# Fitting a nanobody to Immunity protein 40

This site on the bacterial Immunity protein 40 mixes acidic side chains with aromatic and aliphatic ones, spread over strands, loops and helices. The chemical problem is to cover the nonpolar surface while compensating any charged or polar groups that lose contact with water.

Target sequence: MTKEEYLNKHIYQGLKNLNTGFDAPSIYYFSENDFQVILKRVEEKGIGLTGIEPWQNGEYFDVKCFEDYDKLSTNSRWYWKAFEEFCKLNIRDLQFAASFYIPQENLISI

Starting nanobody: EVQLVESGGGVVQPGRSLRLSCAASGFTFSSYAMHWVRQAPGKGLEWIGNIYPKGSTYYNPSLKSLVTISRDDSTNTLYLQMNSLRAEDTAIYYCARSHGAFSRDIDFLDYWGKGTLVTVSS

Predicted structure:
């Protein structure tokens, strides 16, 4: 299956995409609470995150990338720590997108 | 309309440095991540690195010591500085734009320039 199909089936399933047209249609944005679900699913699947990129009011806010935390994008410690750092800012209207690393073996399994 | 135009390519001797430019128009340049990608003759696309709106940069680990990416939001210009050039650095160099968090997957770079050729030859 494609990376997009994998994300829709296993990672995004049942969560509300907040992208109302402020970015490319293929890029999904999630509330803070829903992004926590995204990270749990990523961890359960053993796939990686390469970056976490919150936007605010349809505009770029910030980005955190795995290279600043760990050598491996699949190490869940990095993205949980990075997400916690964003949450500690206490900014209630951040909308979170992420970039993913999906190992080839995950794309060929049903 | 989104346009990206690379310049600064040409023939350069091994061991020299070269700076490429990418002129951007048709979008709010300061709000997007920008990328450099190259393609050597007969090879696939190789991602070089990117730069985010606030200036954070990330590089292909195999190229990190050889290249520097910068941007000037006042002139809507992206730069690639290349040092200690080798024959294997001969390639077409492209600039490209990403939407959102898709910074390292070249299949998700939505707009590309036409490229500028760099030839490293004695």
């Amino acid at each position: 299956m494609t990376k997009e199909e994998y994300l829709n089936k296993h990672i995004y399933q049942g969560l509300k995409n907040l992208n109302t047209g402020f970015d490319a249609p293929s890029i999904y944005y999630f509330s803070e609470n829903d992004f926590q679900v995204i990270l749990k699913r990523v961890e359960e699947k053993g796939i990686g995150l390469t970056g976490i990129e919150p936007w605010q009011n349809g505009e770029y806010f910030d980005v955190k990338c795995f290279e600043d935390y760990d050598k491996l994008s699949t190490n869940s410690r990095w993205y949980w720590k990075a997400f916690e750092e964003f949450c500690k800012l206490n900014i209630r209207d951040l909308q979170f997108a992420a970039s993913f690393y999906i190992p080839q073996e995950n794309l060929i399994s049903i | 309309e989104v346009q990206l135009v690379e310049s600064g390519g040409g023939v350069v001797q091994p061991g020299r440095s070269l700076r490429l430019s990418c002129a951007a128009s048709g979008f709010t340049f300061s709000s997007y991540a920008m990328h450099w990608v190259r393609q050597a003759p007969g090879k696939g696309l190789e991602w070089i690195g990117n730069i985010y709106p606030k200036g954070s940069t990330y590089y292909n680990p195999s190229l990190k010591s050889l290249v520097t990416i910068s941007r000037d939001d006042s002139t809507n210009t992206l730069y690639l500085q290349m040092n200690s050039l080798r024959a294997e650095d001969t390639a077409i160099y492209y600039c490209a734009r990403s939407h959102g968090a898709f910074s390292r997957d070249i299949d998700f770079l939505d707009y590309w320039g036409k490229g500028t050729l760099v030839t490293v030859s004695s």

All structures and outcomes here come from computational prediction, not from measurement. Residues are numbered sequentially along each chain, without an antibody numbering scheme.

The starting design, which is the current lead until a variant improves on it, meets the target through its CDR2 and CDR3 loops.

## Trial 1: F108Y

Q: True or false: F108Y in CDR3 is predicted to weaken binding.

A: False; predicted binding barely shifts. Binder F108 has no steady contact, and tyrosine, with its added hydroxyl, only grazes target K3 and E4, probably too lightly to matter. The change is not kept.

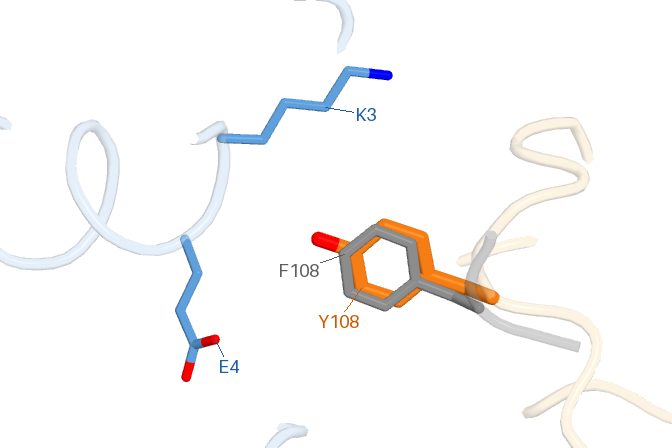
F108Y near target K3 and E4, with the old side chain gray, the new one orange and target residues blue. Here and below, any dashes link polar atoms that lie close in one sampled model; some don't hold up in repeat predictions, and the text doesn't count them.

## Trial 2: Y52R and H99R

Q: Characterise the predicted outcome of Y52R in CDR2 with H99R in CDR3.

A: Severely impaired binding in the model. Binder Y52 rests against target Y60 and V63, while binder H99 contacts target D23, A24 and I27, hydrogen-bonding to D23 and the A24 backbone. With two flexible arginines replacing these rings, no reliable pose emerges, and neither change can be blamed alone. Both are dropped.

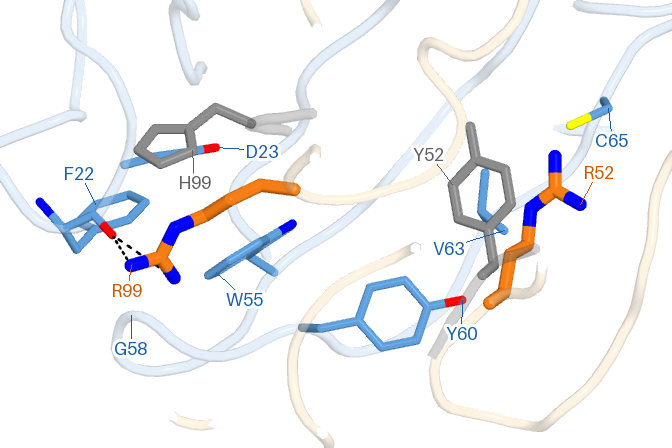
Y52R and H99R, with target D23, W55, Y60 and V63.

## Trial 3: F102V

Q: Should the CDR3 variant F102V be expected to bind worse than the current lead?

A: No, it is predicted to bind about as well. Valine lies against target I27 as phenylalanine does, suggesting that the aromatic ring is dispensable. The current lead stays.

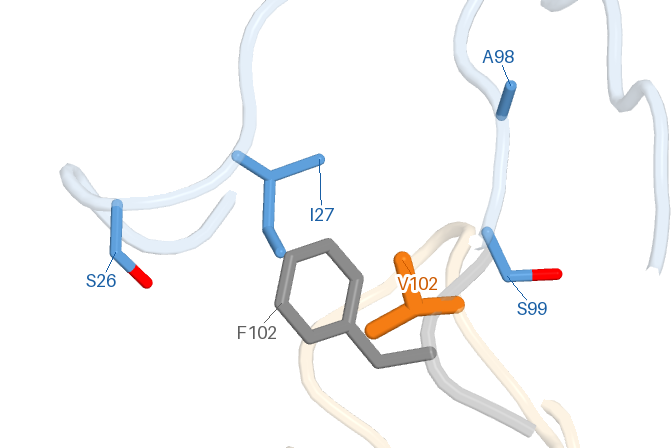
F102V beside target S26, I27, A98 and S99.

## Trial 4: F102A

Q: What is the predicted binding outcome of F102A?

A: An improvement. Alanine only brushes target I27, where phenylalanine packs firmly, so the contacts do not explain the gain. Perhaps a very small side chain lets CDR3 settle in a way that valine does not. F102A is carried forward.

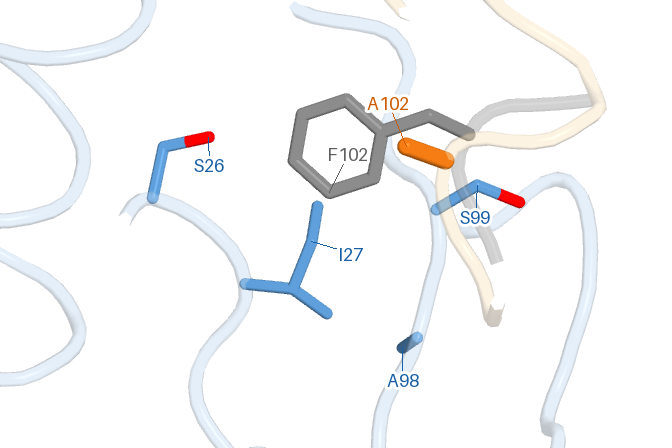
F102A beside target S26, I27, A98 and S99.

## Trial 5: G100E

Q: True or false: G100E in CDR3 weakens modelled binding.

A: True, the model favors the current lead. Binder G100 lightly touches target D23, Y29, E53 and W55. Glutamate instead skims target I27 and S99, while the backbones of binder A102 and S103 gain hydrogen bonds to target T50 and S99, respectively. A side chain may be hard to accommodate here, and nearby acids may also repel this one.

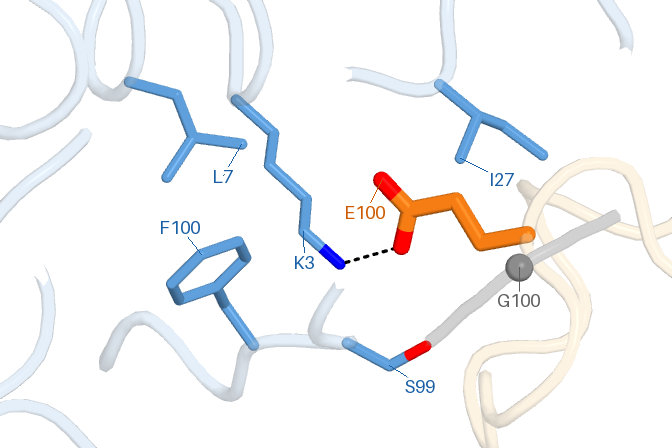
G100E near target I27 and S99, with the old binder laid onto the new pose.

## Trial 6: A101L and R104F

Q: Characterise the computed effect of A101L with R104F, both in CDR3.

A: Impaired binding is predicted. Binder A101 sits against target E53, and binder R104 forms a salt bridge with target E67 and contacts S99. The variant adds bulk at one position and removes charge at the other, but its pose is too uncertain to show which matters. Neither change is kept.

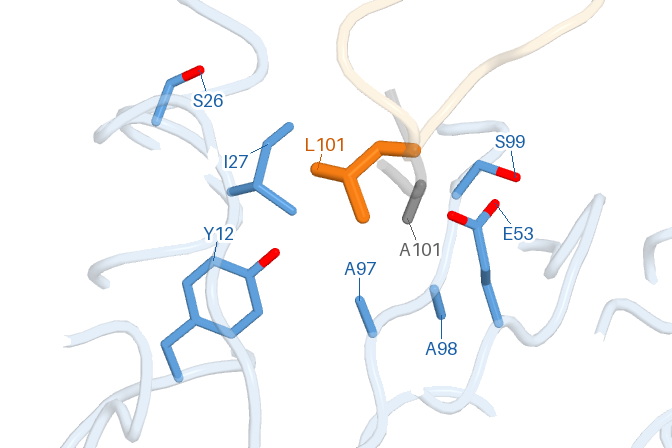
A101L with target I27, E53, A97 and S99.

## Trial 7: Y52W

Q: Is the CDR2 variant Y52W expected to bind worse than the current lead?

A: Yes, it is predicted to bind worse. In the current lead, binder Y52 packs against target V63 and C65, and tryptophan has the same partners, leaving the loss unexplained. The larger ring may simply fit less well. Tyrosine stays.

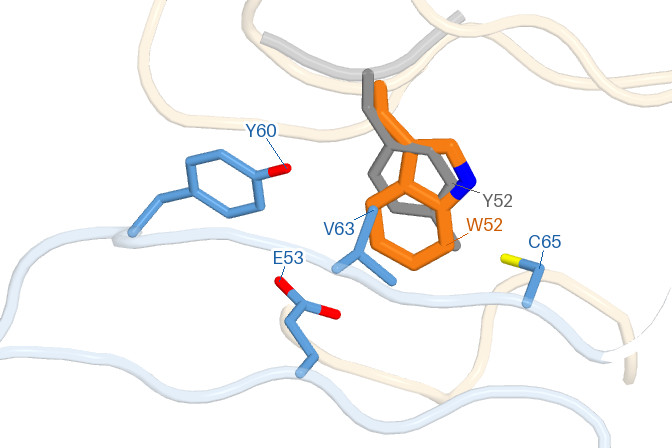
Y52W among target E53, Y60, V63 and C65.

## Trial 8: Y58N and A101N

Q: What happens to predicted binding with Y58N in CDR2 and A101N in CDR3?

A: It is reduced. Binder Y58 lies across target C65, E67 and D68 and hydrogen-bonds to D68, whereas the shorter asparagine scarcely reaches E67. Binder N101 keeps alanine's contact with target E53 and adds side-chain and backbone hydrogen bonds to it.

The pose shifts, bringing binder A102 against target G51 and giving A102 and S103 backbone hydrogen bonds to target T50 and S99. Losing the ring may outweigh these gains, though the changes are not separated. Both are dropped.

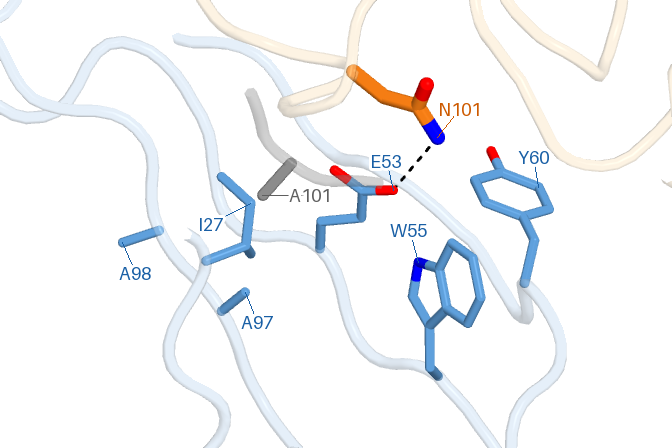
A101N with target E53, W55 and Y60.

## Trial 9: S56K

Q: True or false: S56K in CDR2 makes the nanobody a weaker predicted binder.

A: False, it becomes a stronger one in the model. Binder S56 has no steady contact. Lysine forms a salt bridge with target D62 and a hydrogen bond to the V63 backbone, so its length and positive charge probably both help. S56K joins F102A in the current lead.

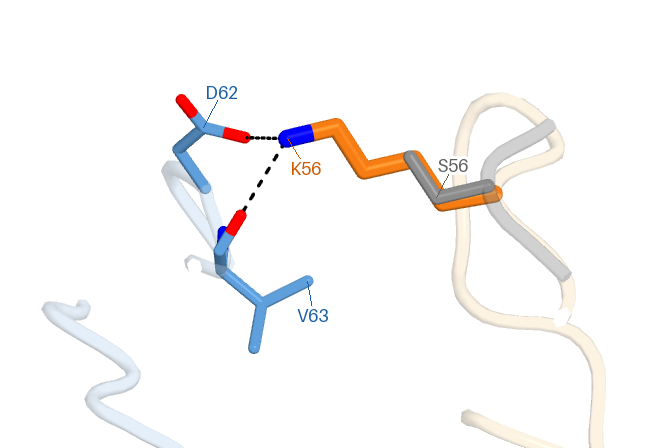
S56K beside target D62 and V63.

## Trial 10: Y58I and R104N

Q: Characterise the predicted outcome of Y58I in CDR2 with R104N in CDR3.

A: Greatly impaired binding in the model. Of the tyrosine's contacts, isoleucine retains only packing against target E67. Asparagine loses the arginine's salt bridge to E67 and finds no steady partner. The pose shifts: binder K56 leaves target D62 and V63 for D68, and binder A101 meets target G51 and I52. Weakening two neighboring anchors together plausibly lets the nanobody slide. The current lead stays.

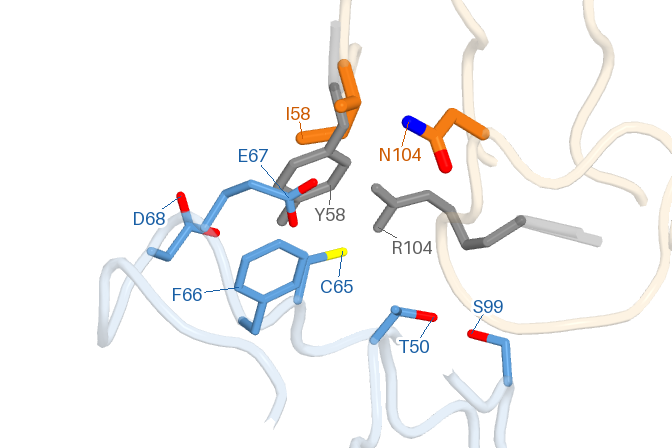
Y58I and R104N with target T50, C65, E67 and D68.

## Trial 11: H99K

Q: Should we expect H99K in CDR3 to bind worse than the current lead?

A: No, computed binding is about the same. Binder H99 now rests on target A24 and I27, while lysine keeps only A24. The I27 contact therefore seems to contribute little from this position. Histidine is retained.

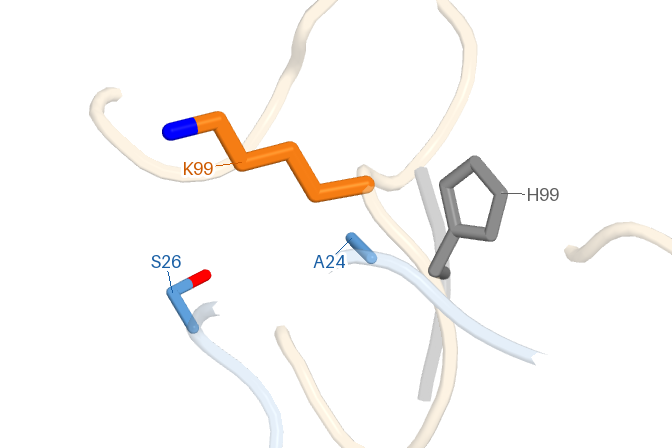
H99K near target A24 and S26, with the old binder laid onto the new pose.

## Trial 12: R104F

Q: What is the modelled binding outcome of R104F alone?

A: A reduction. Phenylalanine trades the salt bridge with target E67 for packing against T50 and C65, and binder Y58 also loses its packing against E67. Nonpolar contact appears to be a poor substitute for charge pairing beside this acidic helix. Arginine stays.

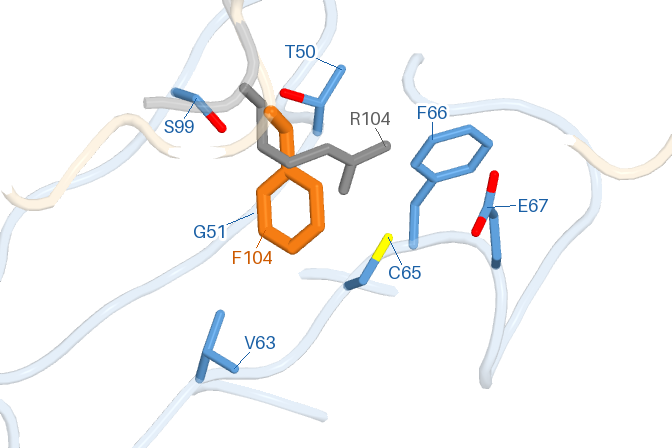
R104F with target T50, C65 and E67.

## Trial 13: S103Q and F108Y

Q: True or false: S103Q with F108Y, both in CDR3, weakens predicted binding.

A: False, predicted binding strengthens. Binder S103 has no steady contact, but the longer glutamine reaches target I27 and S99 and hydrogen-bonds to the A98 backbone. Binder position 108 goes from grazing target S26 to packing against I27. Binder A101 and R104 also gain contacts with target Y29 and T50, respectively.

F108Y alone makes little difference in trial 1, which hints at a role for glutamine, but that background differs and the changes may cooperate. Both are carried forward.

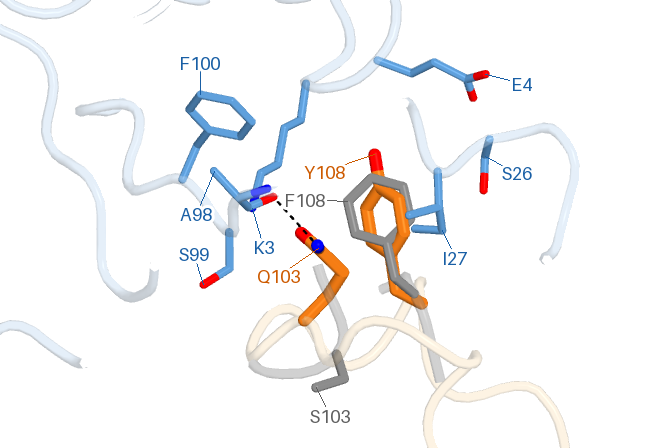
S103Q and F108Y with target S26, I27, A98 and S99.

## Trial 14: A101L and A102L

Q: Characterise the computed effect of A101L with A102L in CDR3.

A: Sharply impaired binding is predicted. Binder A101 contacts target Y29 and makes a backbone hydrogen bond to D23; leucine lies against E53, W55 and Y60 instead. Binder L102 keeps alanine's backbone bond to target E53 and adds packing against G51, E53, A97 and A98.

Meanwhile, binder G100 and Q103 lose their hydrogen bonds to target D23 and A98, and binder R104 exchanges target T50 for C65. The combined bulk seems to displace the loop from its polar partners. Both alanines stay.

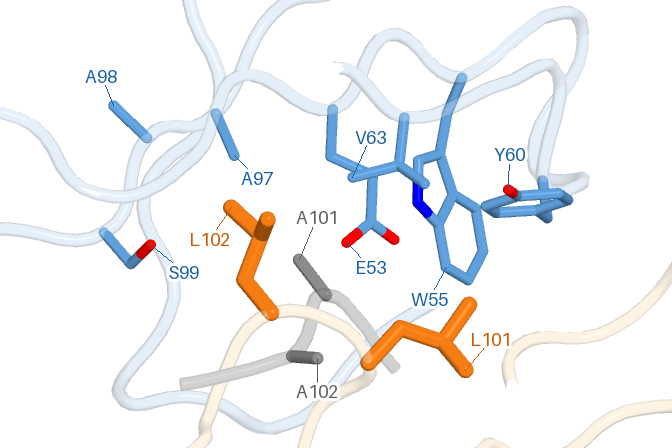
A101L and A102L among target E53, W55, Y60, A97 and A98.

## Trial 15: Y58R

Q: Is Y58R in CDR2 expected to bind worse than the current lead?

A: Yes, worse in the model. Arginine keeps the contact with target C65 and forms salt bridges with E67 and D68, replacing the tyrosine's packing and hydrogen bond there. Binder R104 gains a hydrogen bond to the target T50 backbone, but binder K56 loses its bridge to target D62. The new charge pairs apparently do not repay these losses. Tyrosine is retained.

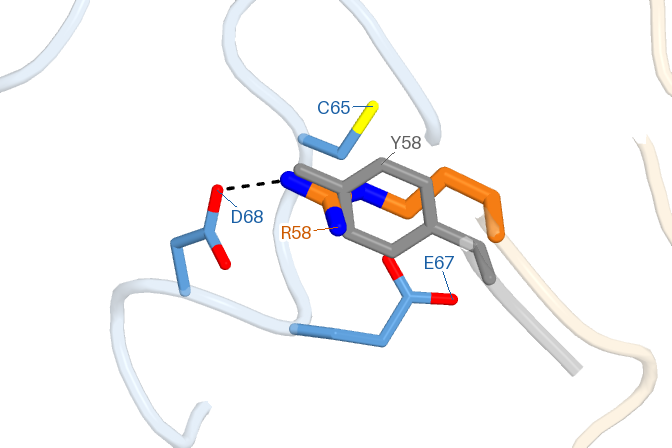
Y58R beside target C65, E67 and D68.

## Trial 16: G100L

Q: What is the predicted binding outcome of G100L in CDR3?

A: A large reduction. Leucine presses against target I27 and E53, and glycine's backbone hydrogen bond to D23 disappears. The backbone of binder A101 switches from target D23 to E53, and that of binder A102 gains a bond to target T50. Even binder K56 leaves target D62 and V63 for D68. As with glutamate, a side chain here seems to force a rearrangement. Glycine stays.

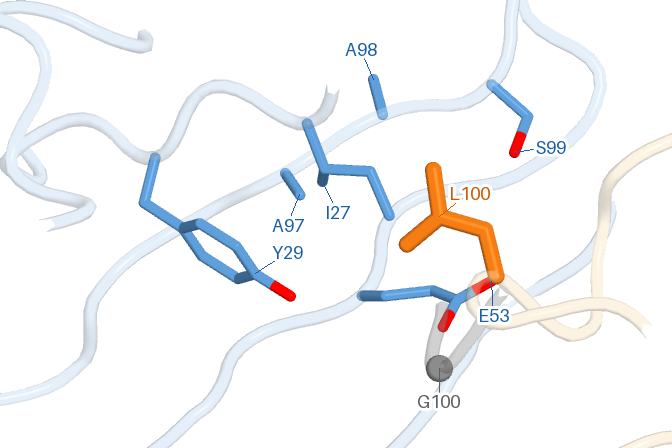
G100L near target I27, Y29 and E53, with the old binder laid onto the new pose.

## The design with S56K, F102A, S103Q and F108Y

The best design comes from trial 13 and is predicted to bind far better than the start, with a confidently modelled interface.

Final sequence: EVQLVESGGGVVQPGRSLRLSCAASGFTFSSYAMHWVRQAPGKGLEWIGNIYPKGKTYYNPSLKSLVTISRDDSTNTLYLQMNSLRAEDTAIYYCARSHGAAQRDIDYLDYWGKGTLVTVSS

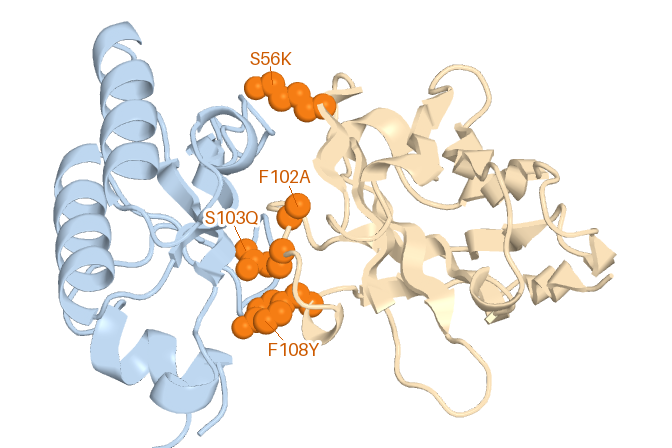
The whole complex, with the target pale blue, the binder pale orange and the side chains changed by S56K, F102A, S103Q and F108Y as orange spheres.

## What this target wants from a binder

In CDR2, the predictions favor tyrosines alongside lysines. Binder Y52 covers target E53, Y60, V63 and C65, and binder Y58 lies across target C65, E67 and D68. Binder P53 and K54 rest on target Y60, while binder K56 pairs with target D62.

In CDR3, they favor small residues followed by longer polar ones. Binder G100, A101 and A102 offer backbone hydrogen bonds to target D23 and E53. Binder Q103 reaches the target A98 backbone, and binder R104 supplies a positive charge for target E67. Binder H99 and Y108 contact target I27, although position 99 also tolerates lysine.

The predictions argue against bulk at binder positions 100 to 102, replacing the tyrosines at 52 and 58, and removing the charge at 104. Extra packing or salt bridges tend not to help when they cost interactions already in place.